The target is an ASCH domain-containing protein from Alphaproteobacteria.

Target sequence: MPTAAAPTHPAALGAFWRAVQAARPDFVIPARFAVRCIGTSPEMNTIILDLIANGQKVGTFPLPLQLERLGEPLPQPGDLTAHVRLDGTPRLLVRTTAVEQVAFKDITEKHTAIDGPTVRPLDVWRKIHIPYYTNMMAGYGLSFTEDIPLCVEHFECLYVAP

Starting nanobody, numbered sequentially along its chain: QVQLVESGGGSVQPGGSLRLSCVVSGYTKSIYDRGWFRQVPGKGLEWVSGIDWSDGSTYYADSVKGRFTISQDNAKNTVYLQMNSLKPEDTAMYYCAALLLSPFENRSVMYWGKGTQVTVSS

All structures and binding effects described here come from computation, not measurement.

## Trial 1: Positions 103 and 110

Pro103→Val/Met110→Val alters the binder's third complementarity-determining region (CDR3). Pro103 grazes target Met1, while Met110 lies against target Leu13 and Phe33 and pairs with the Phe33 backbone. Predicted affinity rises sharply, and this variant becomes the incumbent. Val110 keeps those contacts, and Val103 has no lasting partner. Valine may suit the strand-like pairing at 110, but neither replacement is tested alone.

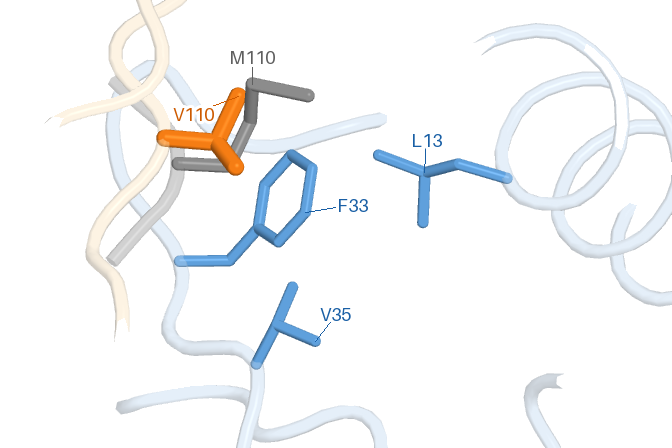
Met110→Val, with the old side chain gray, the new one orange, and target Leu13, Phe33 and Val35 blue. In every panel, a dashed line is a polar contact in that particular model; some don't hold up in repeat predictions, and the text doesn't count them.

## Trial 2: Position 111

Tyr111→Ser removes a ring that rests against target Arg32. The variant ranks far lower and cannot be placed reliably on the target. Serine probably lacks the surface needed to support the long arginine side chain.

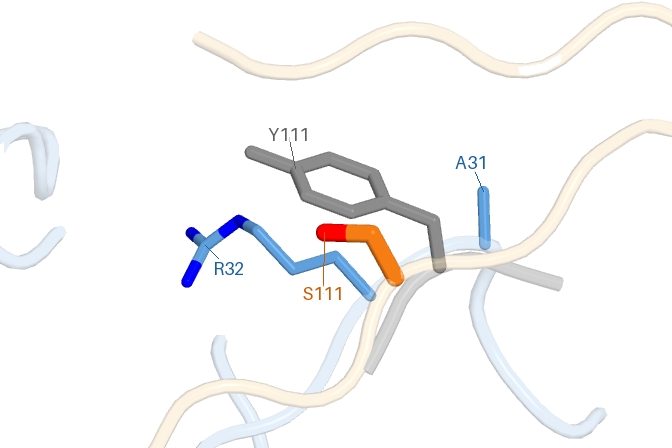
Tyr111→Ser beside target Ala31 and Arg32.

## Trial 3: Position 108

Ser108→Tyr enlarges a residue whose backbone hydrogen-bonds to that of target Val35. Predicted binding is weaker. Tyrosine keeps that bond, touches target Val35 and Thr8, and hydrogen-bonds to Thr8, so its contacts do not explain the decline.

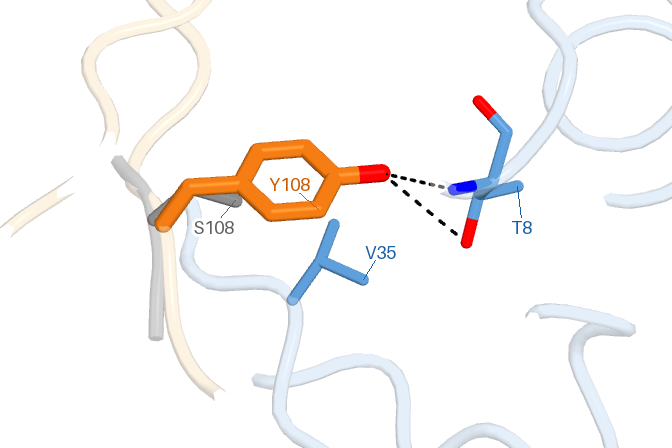
Ser108→Tyr with target Thr8 and Val35.

## Trial 4: Positions 104 and 106

Phe104→Asn/Asn106→Asp changes two contact points. Phe104 leans on target Leu70 and Tyr140. Asn106 touches target Ala4, Ala5 and Cys37, hydrogen-bonding to the backbones of the last two. The pair is predicted to be severely damaging, leaving the binding geometry uncertain. Losing either the aromatic surface or the amide's hydrogen-bond donor could be responsible.

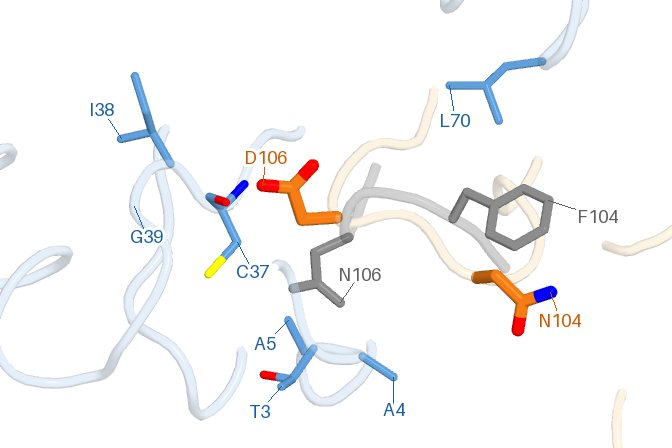
Phe104→Asn/Asn106→Asp near target Ala4, Ala5, Cys37 and Leu70.

## Trial 5: Positions 109 and 110

Val109→Asp/Val110→Gln makes two neighbors polar. Val109 contacts target Arg32 and Glu72, and Val110 meets target Leu13 and Phe33. The variant scores far below the incumbent, with no dependable model of the complex. Aspartate may repel Glu72, and glutamine may fit poorly on a nonpolar patch.

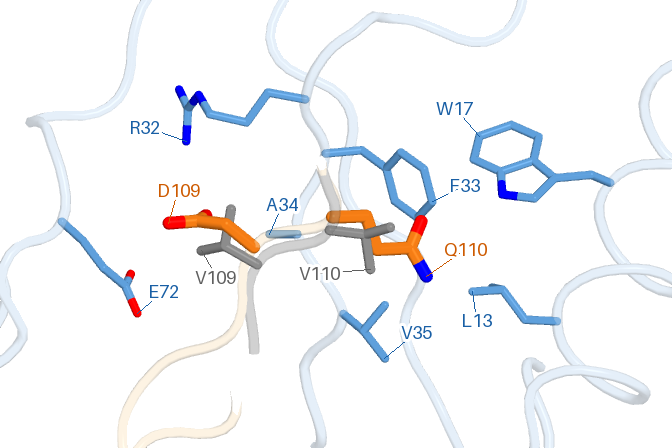
Val109→Asp/Val110→Gln overlaid on the incumbent's pose, with target Leu13, Arg32, Phe33 and Glu72.

## Trial 6: Positions 107 and 110

Arg107→Gln/Val110→Phe removes a charge and adds bulk. Arg107 forms a salt bridge with target Glu72 and lies against the like-charged target Arg36, while Val110 faces target Leu13 and Phe33. Predicted affinity falls steeply, and the binder's placement is unresolved. A lost ion pair and crowding at 110 are both plausible causes.

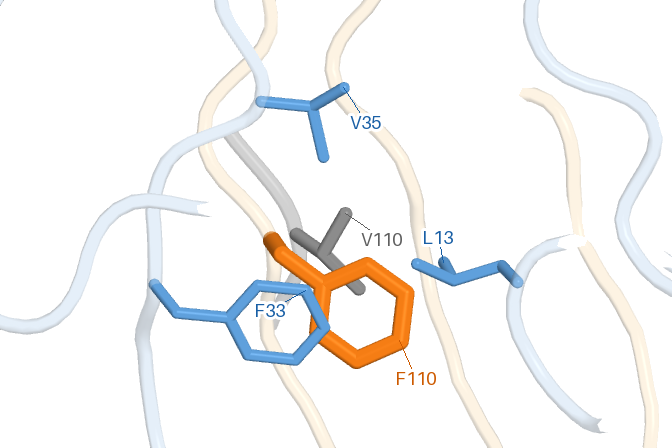
Val110→Phe superimposed on the incumbent's pose, beside target Leu13, Phe33 and Val35.

## Trial 7: Positions 30 and 104

Ser30→Asn/Phe104→Gly alters a CDR1 residue without stable target contacts and removes the ring touching target Leu70 and Tyr140. The pair is predicted to be tolerated, ranking about level with the incumbent, which stays. Neither new residue engages the target steadily. The ring thus seems dispensable, casting suspicion on Asp106 in trial 4, although glycine and asparagine need not behave alike.

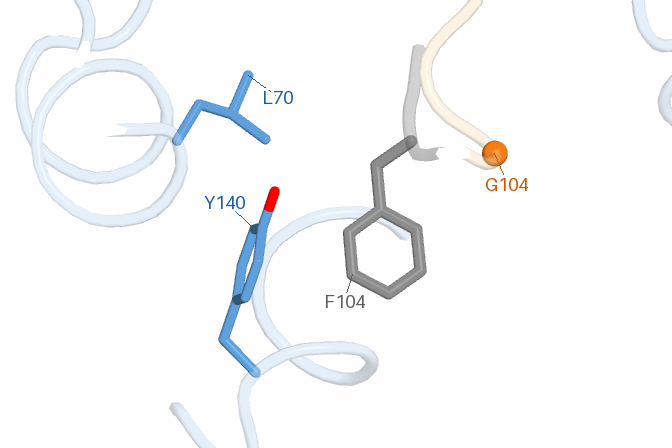
Phe104→Gly with target Leu70 and Tyr140.

## Trial 8: Positions 104 and 108

Phe104→Leu/Ser108→Arg changes the contact with target Leu70 and Tyr140, along with the backbone partner of target Val35. Predicted binding is much weaker, and no trustworthy pose emerges. Since position 104 can accept glycine, the long, charged Arg108 is the likelier cause.

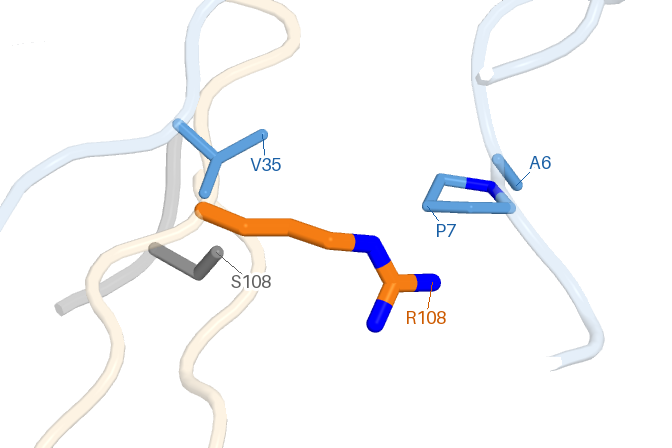
Ser108→Arg near target Ala6, Pro7 and Val35.

## Trial 9: Positions 102 and 110

Ser102→Ala/Val110→Asp replaces a serine that brushes target Leu70 and the valine on target Leu13 and Phe33. The design ranks far lower, with its orientation in doubt. Burying a carboxylate against nonpolar residues is probably costly, though Ala102 may contribute.

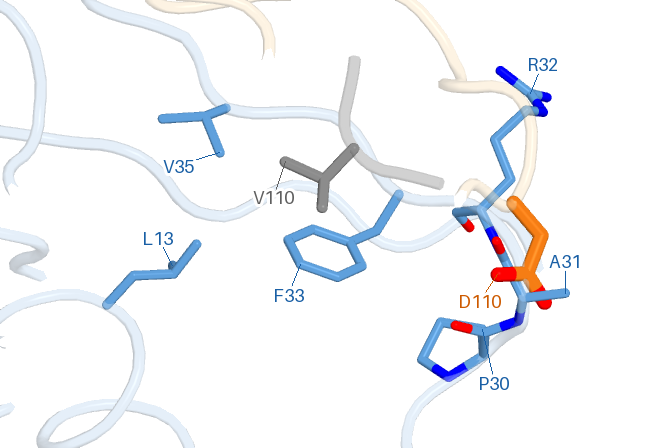
Val110→Asp mapped onto the incumbent's pose, with target Leu13, Phe33 and Val35.

## Trial 10: Position 108

Ser108→Pro constrains the backbone where it pairs with target Val35. The replacement is predicted to be highly damaging and yields no convincing complex. Proline lacks an amide hydrogen, so it probably disrupts the pairing.

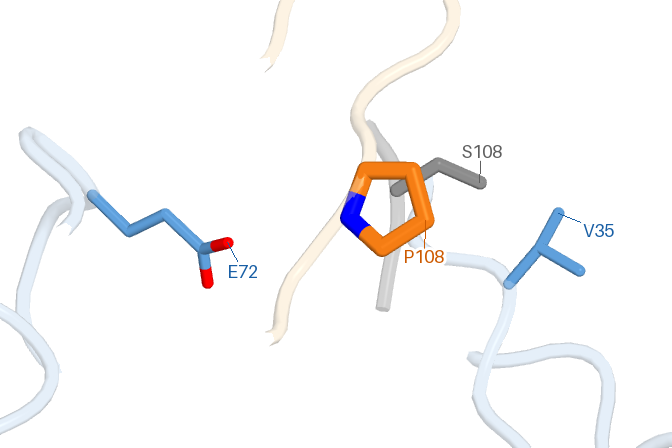
Ser108→Pro overlaid on the incumbent's pose, near target Val35 and Glu72.

## Trial 11: Positions 105 and 108

Glu105→Thr/Ser108→Met changes the residues that meet target Gln66 and Val35, respectively. The result scores far below the incumbent. Thr105 touches target Leu70 instead, Met108 adds packing to the Val35 backbone bond, and binder Trp112 gains contact with target Phe33. Losing Gln66 or enlarging position 108 may outweigh these additions.

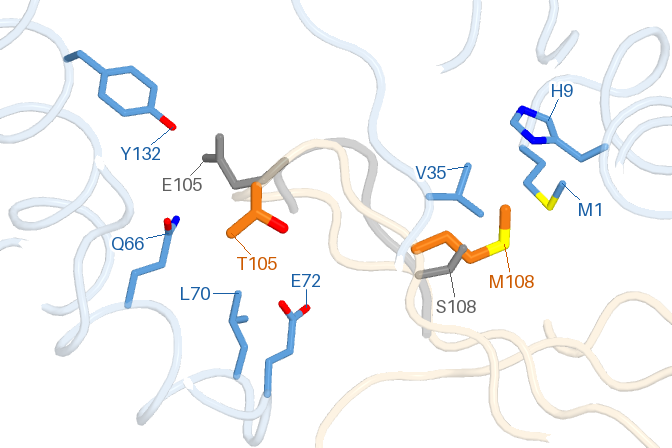
Glu105→Thr/Ser108→Met with target Val35, Gln66 and Leu70.

## Trial 12: Position 107

Arg107→Thr shortens the side chain that adjoins target Arg36 and pairs with target Glu72. Predicted affinity falls markedly. Threonine still touches Arg36 but forms no salt bridge, suggesting that attraction to Glu72 is worth more than relief from the neighboring positive charge.

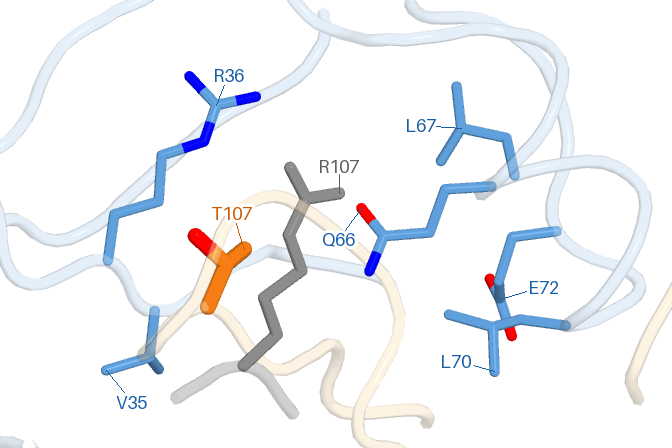
Arg107→Thr beside target Arg36 and Glu72.

## Trial 13: Position 106

Asn106→Trp replaces the small amide lying among target Ala4, Ala5 and Cys37. The variant ranks much lower and has no well-defined binding mode. The indole is probably too large to reproduce asparagine's hydrogen bond to the Ala5 backbone.

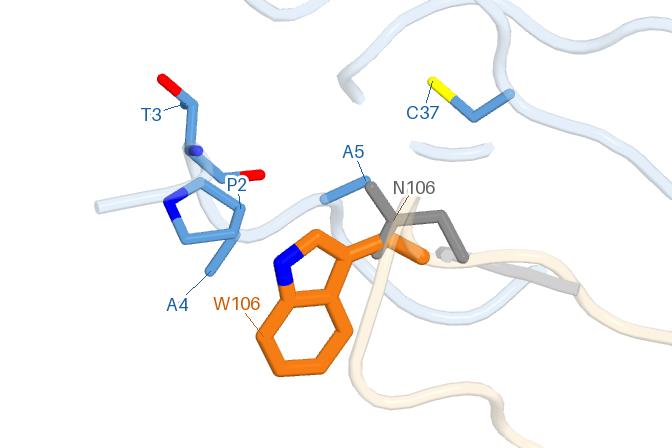
Asn106→Trp with target Ala4, Ala5 and Cys37.

## Trial 14: Position 100

Leu100→Lys puts a charge at a CDR3 position with no persistent target contact. Predicted binding is stronger, making this the new incumbent. Lysine hydrogen-bonds to the backbone of target Leu70 and Gly71. Its flexible chain likely brings an amino group to carbonyls that leucine cannot satisfy.

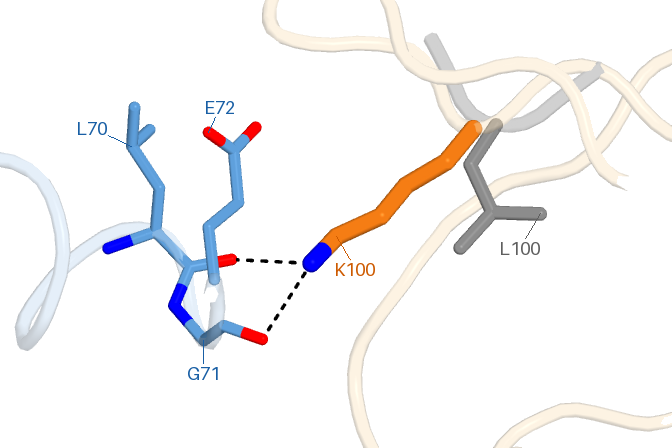
Leu100→Lys near target Leu70, Gly71 and Glu72.

## Trial 15: Positions 59 and 110

Tyr59→Ile/Val110→Met alters a CDR2 residue lacking a regular partner and restores methionine where valine contacts target Phe33. The variant scores below the incumbent. Ile59 reaches target His9, binder Met110 and Leu99 gain target Leu13, and binder Trp112 gains Phe33, while binder Leu45 loses target Trp17. The added packing leaves the decline unexplained, though a preference for valine at 110 would agree with trial 1.

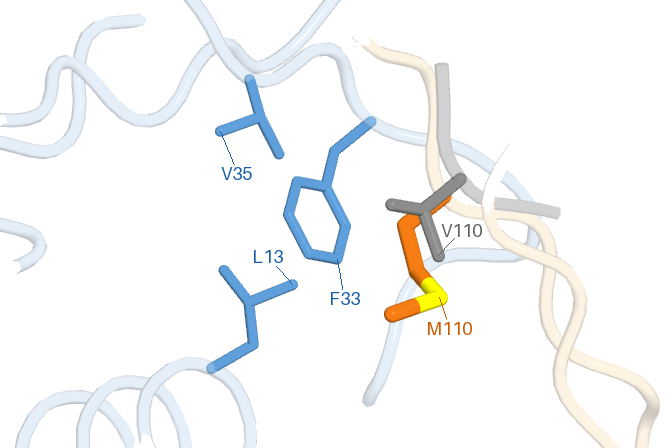
Val110→Met against target Leu13, Phe33 and Val35.

## Trial 16: Positions 105 and 109

Glu105→Gln/Val109→Tyr replaces a glutamate that hydrogen-bonds to target Gln66 and touches target Leu70, and a valine resting on target Arg32. Predicted affinity falls. The binder shifts, with Gln105 bonding to the target's Gly39 backbone and Tyr109 spreading across target Arg32, Phe33, Ala34, Glu72 and Pro73. Binder Arg107 trades its salt bridge with target Glu72 for one with Glu153. Accommodating tyrosine may displace more useful interactions.

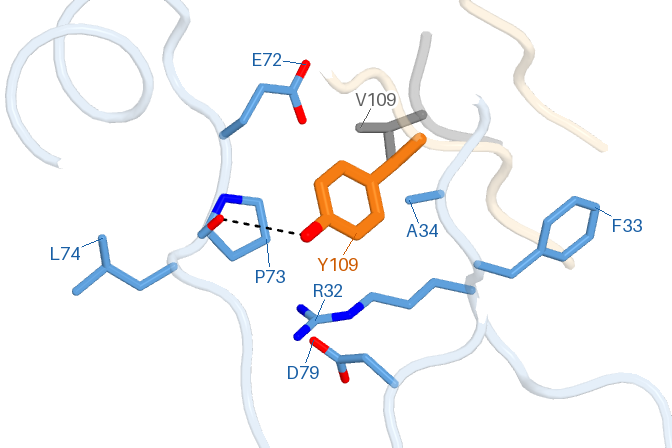
Val109→Tyr among target Arg32, Phe33, Ala34, Glu72 and Pro73.

## Trial 17: Positions 99 and 108

Leu99→Ala/Ser108→Tyr trims a leucine without sustained target contact and enlarges the backbone partner of target Val35. The pair is predicted to be advantageous and is carried forward. Ala99 remains unengaged, while Tyr108 keeps the backbone bond, rests on Val35 and hydrogen-bonds to target Thr8. Because tyrosine alone ranks lower in trial 3, context seems to matter: Ala99 may make room or help independently, and Lys100 is now present too.

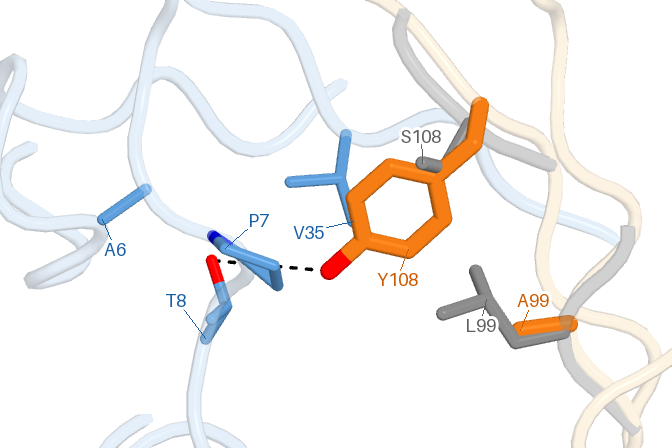
Leu99→Ala/Ser108→Tyr with target Ala6, Pro7, Thr8 and Val35.

## What the target wants

The best design combines Leu99→Ala/Leu100→Lys/Pro103→Val/Ser108→Tyr/Met110→Val. It ranks far higher than the start, and its interface is modelled with confidence.

Final sequence: QVQLVESGGGSVQPGGSLRLSCVVSGYTKSIYDRGWFRQVPGKGLEWVSGIDWSDGSTYYADSVKGRFTISQDNAKNTVYLQMNSLKPEDTAMYYCAAAKLSVFENRYVVYWGKGTQVTVSS

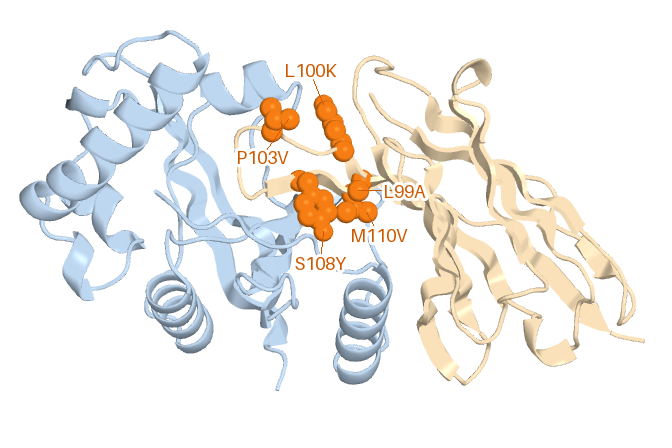
The final complex, with the target pale blue, the binder pale orange and side chains that differ from the start as orange spheres.

The predictions favor a CDR3 and adjoining framework whose backbone at 106, 108, 110 and 112 pairs with target Cys37, Val35, Phe33 and Ala31. Binder framework residues Phe37, Leu45 and Trp47, never varied here, cover the target helix around Pro10 to Arg18.

On the binder, the preferred side chains are a small amide at 106, compact nonpolar groups at 109 and 110, and an aromatic ring at 111. Lysine at 100 adds hydrogen bonds to the target backbone. Arginine is favored at 107, although its salt bridge is absent from the final model. Tyrosine at 108 appears in a higher-ranking design only alongside Ala99 and Lys100, and the ring at 104 seems optional.

The models argue against proline in the paired segment, bulk at 106, and polar or large residues at 109 and 110, though the evidence for those last two positions comes from combined replacements. Extra contacts alone do not ensure stronger predicted binding.